# Reshaping a minibinder against a DUF924 protein

Our target was a DUF924 domain-containing protein from Alphaproteobacteria. Its binding site was built from helices and neighboring loops, with aromatic side chains set among charged and polar ones.

Target sequence: MNMLTDSHDAVTADWAAALLDFWFNQVGEAGWWSHDPALDKLCAARFETLWAKKQALPPDAFLDRADDALAAVLLFDQLPRNMFRGAAQAFATDALARGVARGAIAQGYDIQIGGTGRLFFYMPFQHSEALEDQQLSLTLFEGAGDPQSLEFAREHHSIIARFGRFPHRNDALGRETRPEEREAASHGLHW

We began with a helical minibinder of 63 residues: MSFLEEWFDSGRYRRMASAFIERNPGTENGIRIKELLDRVDRSNDREVKEELLRLLFKIIFRI

Backbone model:
């Protein structure tokens, strides 16, 4: 039922509304593509406990409302990239985010939300190391008509098409870098 | 062909850089990307290309 806890103010009420307000109104576009350690710490302080608890649930637990689904996608796809930057945990809930996104799209929640929220429903597929998910990502972003997001998607797709995986993740994931990946791994991690 | 050479030959970096600059013109990254793109256009200098790649990848892949 209502899970009033004293762990975090942001998670003691409507967790989805609080998360959406944080991401879209407090962080905003100026923060989404920044590399701000203070923002990363704030994300962890507000949402790490929620992330740890909610990730045990199946994707359909987040599909009752469009806002719940979008908040879940952000919690599992975007926020870990702030909270766990440089670590394997940044990618640990990517599959759950894709599951929620797939269910949300099937229900038309991406269209219902629209705007920049629509774009975030599609990002889990561009973060996949599966080429078929990358191909889906291109189709979805083409349909959305946002030039910047489409170029992001194209670059993710080109990396997977060339290498079969994201070489910049190799150190975080404990993967040995292949000789042909060295330039892409260096560009991604240590520049 | 090397990864850097293929990346630049594709032309995707230009559309990516231009889209980012248009959306983020007053930000530190927007200003820096514009400076680097202009320098790549003038000189074709490998070090400048590498710096542009580094910055764009850091943004795109959230590194």
């Amino acid at each position: 039922m209502n899970m009033l806890t004293d762990s975090h103010d942001a998670v003691t009420a409507d967790w989805a509304a609080a998360l959406l307000d944080f991401w879209f109104n407090q962080v905003g576009e100026a923060g989404w593509w920044s590399h701000d350690p203070a923002l990363d710490k704030l994300c962890a302080a507000r949402f790490e406990t929620l992330w740890a608890k909610k990730q045990a649930l199946p994707p359909d637990a987040f599909l009752d409302r469009a806002d719940d689904a979008l908040a879940a996608v952000l919690l599992f796809d975007q926020l870990p990239r702030n909270m766990f930057r440089g670590a394997a945990q940044a990618f640990a809930t990517d599959a759950l985010a894709r599951g929620v996104a797939r269910g949300a799209i099937a229900q038309g929640y991406d269209i219902q939300i629209g705007g920049t929220g629509r774009l975030f429903f599609y990002m889990p597929f561009q973060h996949s190391e599966a080429l078929e998910d990358q191909q889906l990502s291109l189709t979805l972003f083409e349909g959305a008509g946002d030039p910047q997001s489409l170029e992001f998607a194209r670059e993710h797709h080109s990396i997977i098409a060339r290498f079969g995986r994201f070489p910049h993740r190799n150190d975080a994931l404990g993967r040995e870098t292949r000789p042909e990946e060295r330039e892409a791994a260096s560009h991604g991690l240590h520049w | 062909m090397s990864f850097l050479e293929e990346w630049f030959d594709s032309g995707r970096y230009r559309r990516m850089a231009s889209a980012f600059i248009e959306r983020n013109p007053g930000t530190e990254n927007g200003i820096r990307i514009k400076e680097l793109l202009d320098r790549v256009d003038r000189s074709n200098d490998r070090e400048v290309k590498e710096e542009l790649l580094r910055l764009l990848f850091k943004i795109i892949f959230r590194i």

All structures and binding outcomes here were computational predictions, and none was measured.

In the starting model, the binder's first helix lay against target Ile159, Arg162 and Phe163, and its second ran past target Gln148, Glu151 and Glu155. The fourth helix and tail reached toward target Trp33, His168 and Trp191. Each mutant was made from the best design so far, called the parent, and compared with it.

## The second helix and the tail

The first mutant, R23H, was far less likely to bind, by the model. Binder Arg23 had formed salt bridges with target Glu29 and Asp146 and rested against Gln148. The mutant could not be placed reliably, but a shorter, mostly neutral histidine would probably struggle to span both acids.

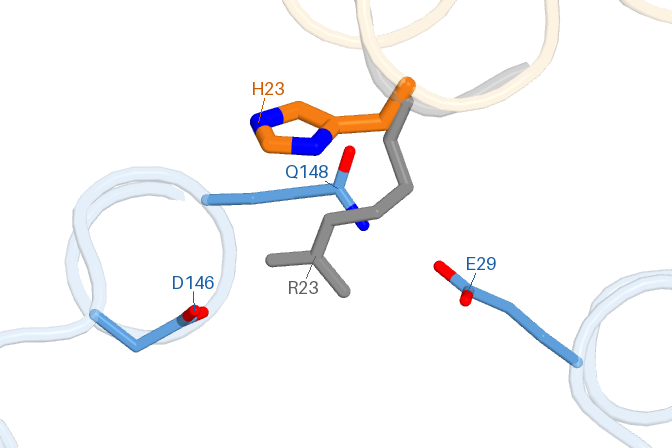
R23H, with the old side chain in gray, the new one in orange, and target Glu29, Asp146 and Gln148 in blue. The close-ups each come from a single predicted structure, whose polar contacts are dashed; the text follows the consensus of the predictions, so the two can differ.

R15K+R54L+K58R ranked far worse. In the parent, binder Arg15 paired with target Glu151, binder Arg54 lay on target Trp191, and binder Lys58 met target His35. No dependable complex emerged, and this mutant alone could not tell us which swap mattered.

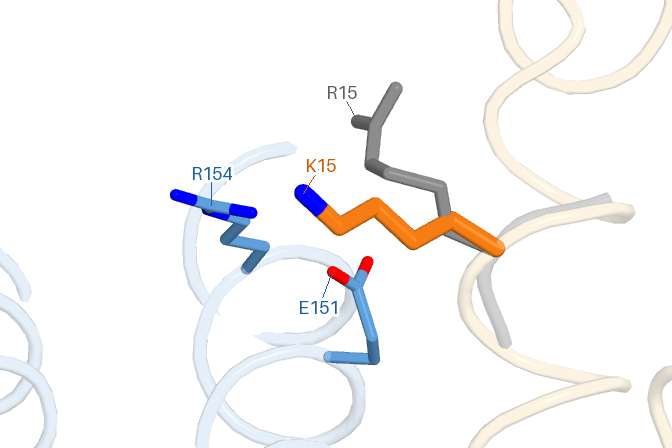
R15K, laid onto the parent's pose, beside target Glu151 and Arg154.

With R12Q+F20I+R62Y, predicted binding was about unchanged. Binder Gln12 made a hydrogen bond to target Glu155 in place of a salt bridge, and position 20 traded target Trp33 for Phe152. Binder Tyr62 gave up arginine's hydrogen bonds to target Trp32, Gln78 and Asn82, but stayed against Trp33 and bonded to the backbone of His35 and Asp36. Gains and losses may have balanced, and the parent stayed.

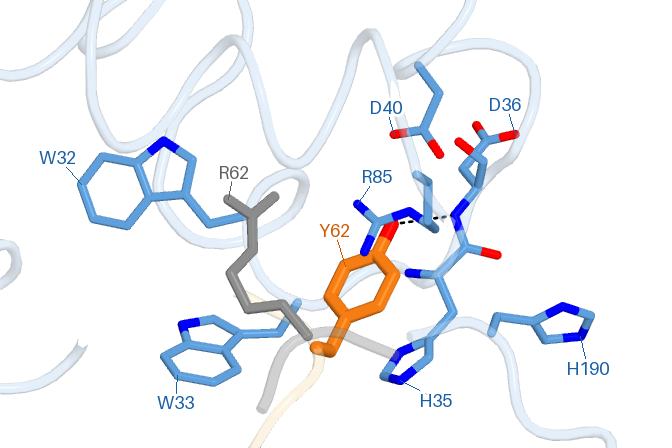
R62Y among target Trp32, Trp33, His35, Asp36 and Arg85.

R62E was predicted to impair binding severely. Binder Arg62 had lain along target Trp33 and Arg81 while donating hydrogen bonds. Glutamate offers less packing surface and cannot donate those bonds, which perhaps outweighed any attraction to target Arg85. There was no trustworthy pose to check this against.

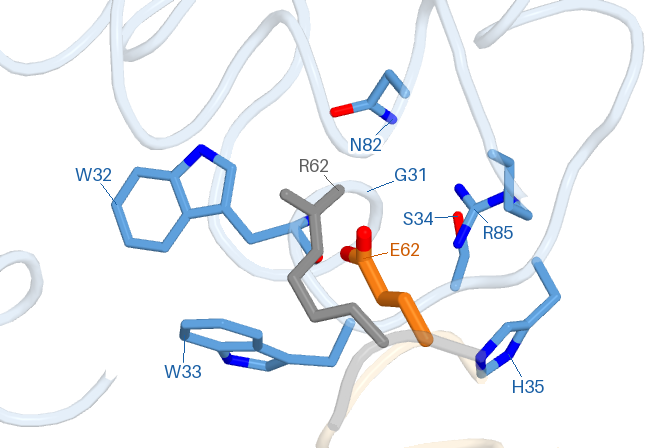
R62E, laid onto the parent's pose, near target Trp32, Trp33, Asn82 and Arg85.

## The hydrophobic contacts of the first and fourth helices

M1Q+F3M+F61K ranked far worse. Binder Met1 had only grazed the target, but Phe3 had nestled against target Ile159 and Phe163, and binder Phe61 against target His156, Phe166 and His168. None of the replacements held a stable contact. Losing the aromatic rings was the likely cause, though their shares could not be separated.

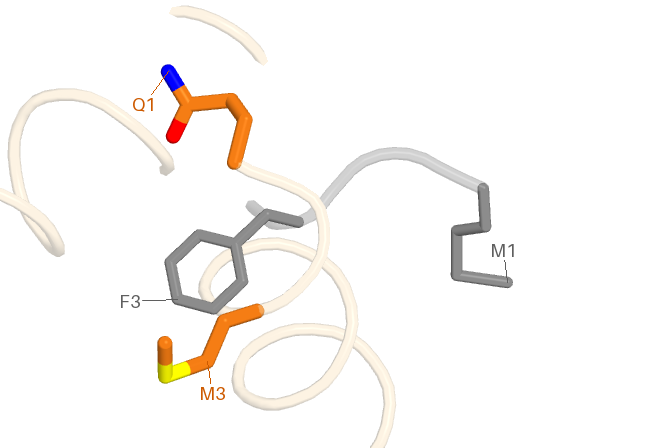
F3M and M1Q, with the old binder laid onto the new pose and no target residue close enough to draw.

F3Q, on its own, sharply reduced predicted binding. The binder's ring had covered target Ile159, Phe163 and Ala184, along with parts of Arg162 and Glu183. The model found no convincing arrangement with glutamine, whose polar amide probably suited that greasy patch poorly.

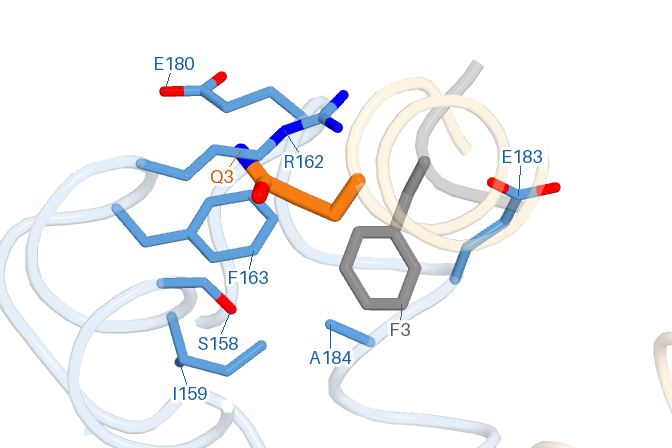
F3Q, laid onto the parent's pose, facing target Ile159, Arg162, Phe163 and Ala184.

I60Q also came out far less likely to bind, by the model. Binder Ile60 had leaned on target Phe152. Glutamine still touched that ring and added hydrogen bonds to target His156, but the binder shifted, and its second helix lost packing against target Glu151 and Glu29. The new local bonds apparently came at the expense of the wider fit.

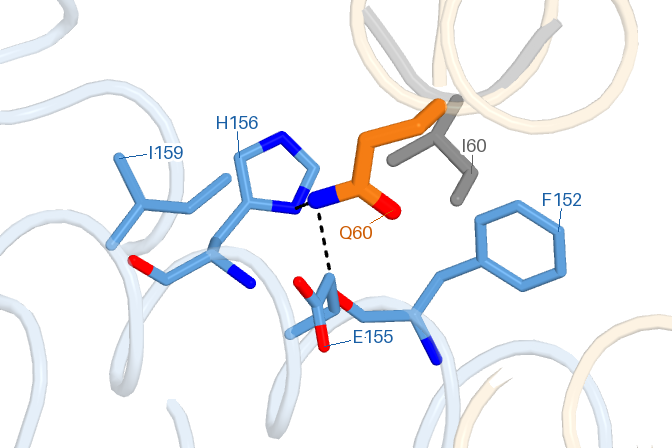
I60Q beside target Phe152, Glu155, His156 and Ile159.

Next came F3W, which ranked far worse than the parent. Tryptophan kept the aromatic character that binder Phe3 had presented to target Ile159 and Phe163, on a larger ring. Yet this mutant had no reliable pose, so the contacts left the result unexplained.

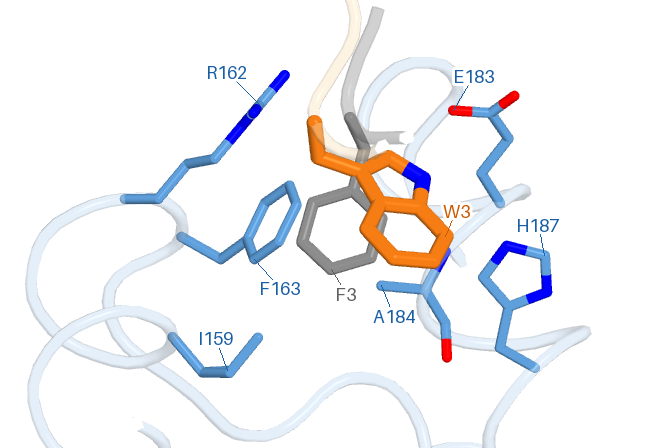
F3W, laid onto the parent's pose, near target Ile159, Phe163, Glu183 and His187.

Predicted binding was greatly reduced with F3R as well. The swap would put a positive charge on the patch that binder Phe3 had covered, next to target Arg162. Repulsion and lost packing were both plausible, although the binder's placement was uncertain.

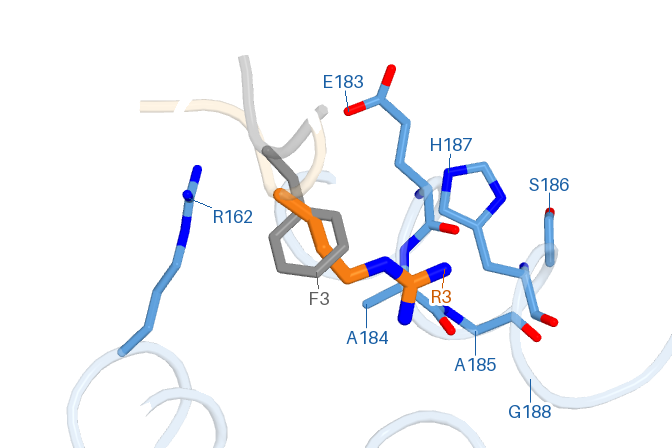
F3R, laid onto the parent's pose, near target Arg162, Glu183 and Ala184.

## The chain ends and flanking helix contacts

M1Y+S2K+R62M left predicted binding essentially level and was not carried forward. Binder Tyr1 and Lys2 made backbone hydrogen bonds to target Glu183. Binder Met62 lost arginine's side-chain hydrogen bonds but still lay against target Trp33 and Arg81. Like the earlier tyrosine, it suggested that a neutral residue able to pack could serve here, at least alongside other swaps.

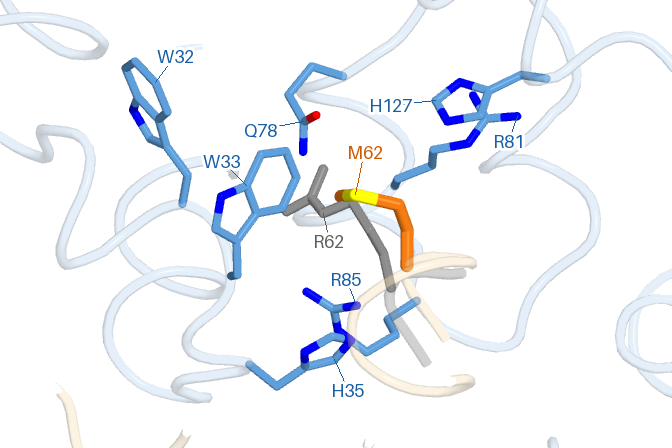
R62M among target Trp33, Gln78, Arg81 and Arg85.

W7F ranked about the same, so the parent remained. Binder Trp7 had both touched target Glu155 and donated a hydrogen bond to it. Phenylalanine kept only the packing, suggesting that the bond contributed little.

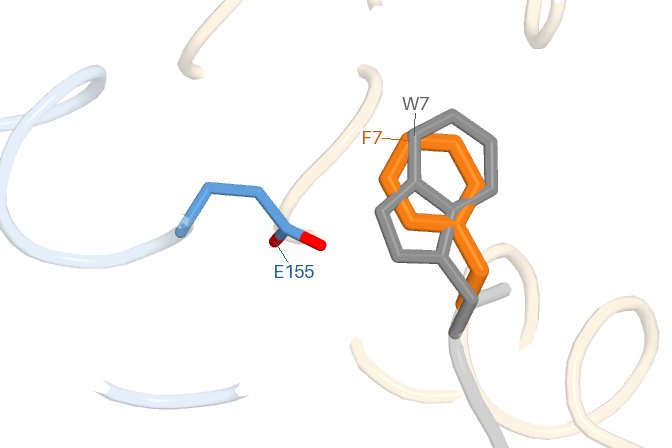
W7F next to target Glu155.

R54L, now alone, was predicted to impair binding heavily. Binder Arg54 had rested on target Trp191, and with leucine the model settled on no clear complex. This swap was therefore enough to produce a drop like that of R15K+R54L+K58R. The position may prefer a polar side chain, but the contacts did not establish why.

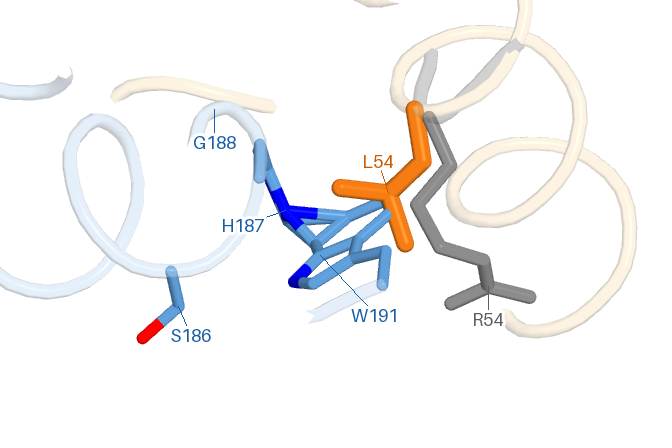
R54L, laid onto the parent's pose, near target His187 and Trp191.

L4F+R54E+I63R improved predicted binding and became the new parent. Binder Phe4 kept the backbone hydrogen bond to target Glu183, while binder Glu54 touched and hydrogen-bonded to target His187 instead of lying on Trp191.

The largest rearrangement was at the tail. Where binder Ile63 had touched target His168, Arg63 settled among target Trp23, Trp32, Trp33 and Met123, hydrogen-bonding to Gln78, Asn82 and the Trp32 backbone. Binder Arg62 moved over to target Ser34, His35 and Asp40. An aromatic pocket with oxygen acceptors suits arginine's flat, charged tip, so this may have helped, but no swap was tested separately.

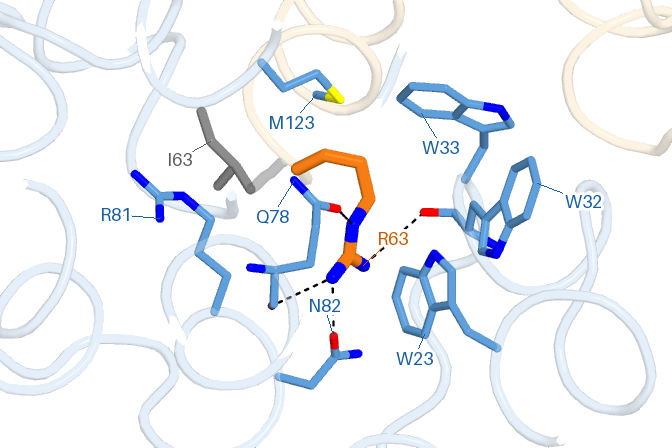
I63R, with the old binder laid onto the new pose, among target Trp23, Trp32, Trp33, Gln78 and Asn82.

## Along the target's Glu151 to Phe163 stretch

Against this new parent, R15Y+F20E+K58H ranked far worse. The swaps removed the binder's charged partner for target Glu151, put an acid in place of the binder's Phe20 ring, and replaced the lysine beside target His35. Any of these could have hurt, and no credible pose helped distinguish them.

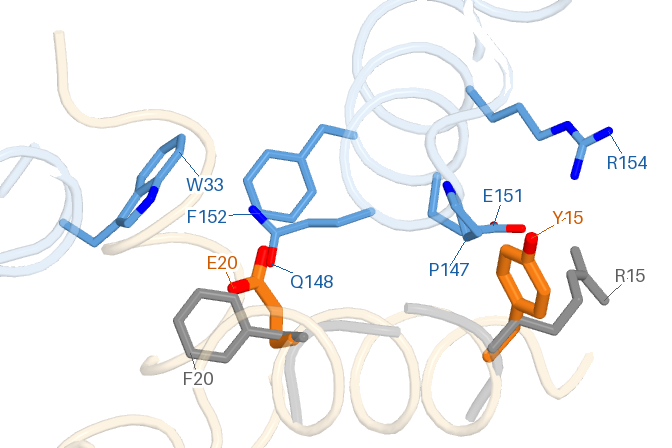
R15Y and F20E, laid onto the parent's pose, near target Trp33, Gln148, Glu151 and Phe152.

M16V was more likely to bind, by the model, and was carried forward. Binder Met16 had spread across target Glu151, Phe152 and Glu155, whereas valine touched just Phe152. Elsewhere, binder Arg62 gained contact with target Trp33 as binder Ile59 lost it. A compact side chain may have let the helices seat more comfortably, though the contacts gave no clear explanation.

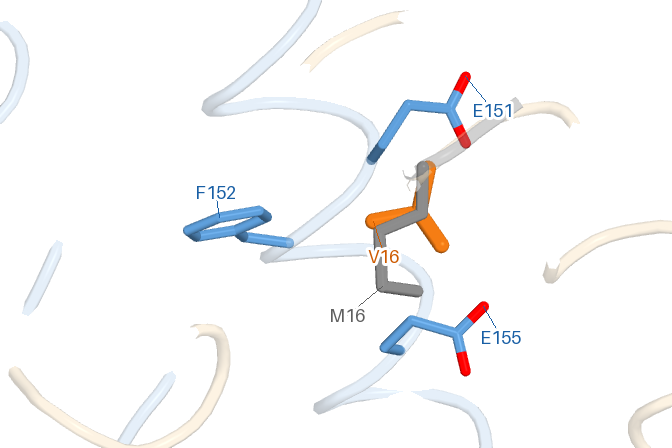
M16V facing target Glu151, Phe152 and Glu155.

With R15I, predicted binding was strongly reduced. Binder Arg15 had formed a salt bridge with target Glu151 despite the nearby positive charge of target Arg154. Isoleucine cannot make that pair, and the mutant could not be positioned with confidence. The lost bridge was a reasonable suspect.

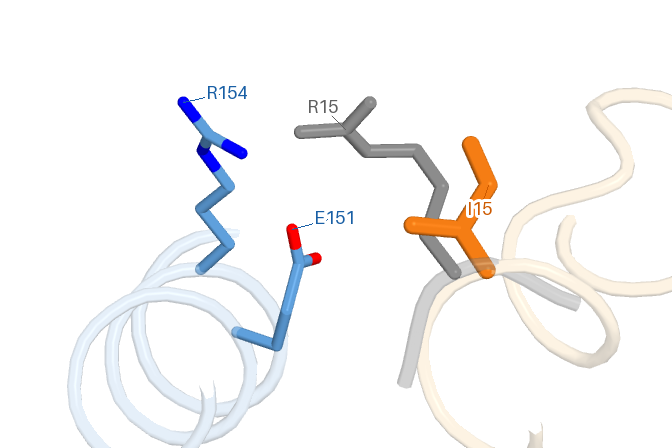
R15I, laid onto the parent's pose, beside target Glu151 and Arg154.

F3W, made on the current parent, ranked better and was kept. Binder Trp3 retained phenylalanine's contacts with target Ile159, Arg162, Phe163 and Ala184 and added packing against Glu183, while binder Ala19 reached target Glu151. The same swap had ranked far worse in the starting design. Perhaps the intervening swaps held the binder in a way that made the larger ring useful.

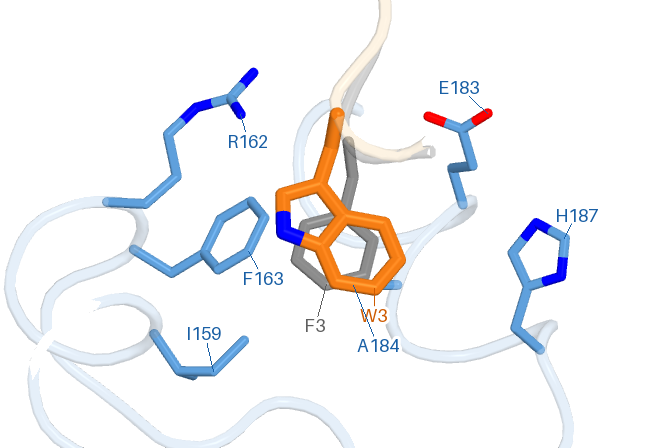
F3W against target Ile159, Arg162, Phe163, Glu183 and Ala184.

## The interface as a whole

That last mutant was the best overall. It carried F3W+L4F+M16V+R54E+I63R, ranked far better than the start, and had a confidently predicted interface.

Final sequence: MSWFEEWFDSGRYRRVASAFIERNPGTENGIRIKELLDRVDRSNDREVKEELLELLFKIIFRR

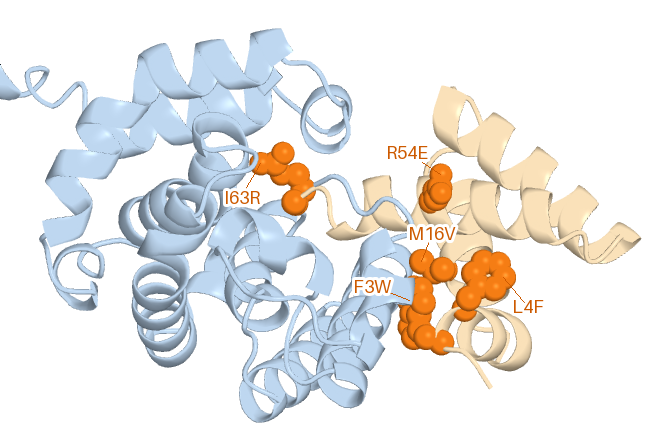
The final complex, with the target in pale blue, the binder in pale orange, and side chains that differ from the start as orange spheres.

So what did this target want? The predictions favored an aromatic ring at binder position 3, over target Ile159 and Phe163, with tryptophan preferred only after other swaps were in place. They favored compact hydrophobic residues, binder Val16 and Ile60, around target Phe152. The best design also kept binder Phe61 against target His156, Phe166 and His168.

Around that core, the predictions favored binder Arg15 opposite target Glu151, and binder Arg23 between target Glu29 and Asp146. Binder Arg63 in the target's tryptophan-lined pocket and binder Glu54 against target His187 were favored as a package with binder Phe4. Binder position 7 accepted a smaller ring, and position 62 accepted tyrosine or methionine within combined swaps.

The things to avoid, by the model, were glutamine or arginine at binder position 3, glutamine at 60, leucine at 54, glutamate at 62, and removal of the salt bridges at 15 and 23. Each of these preferences came from a particular parent, and position 3 showed that one could reverse when the rest of the binder changed.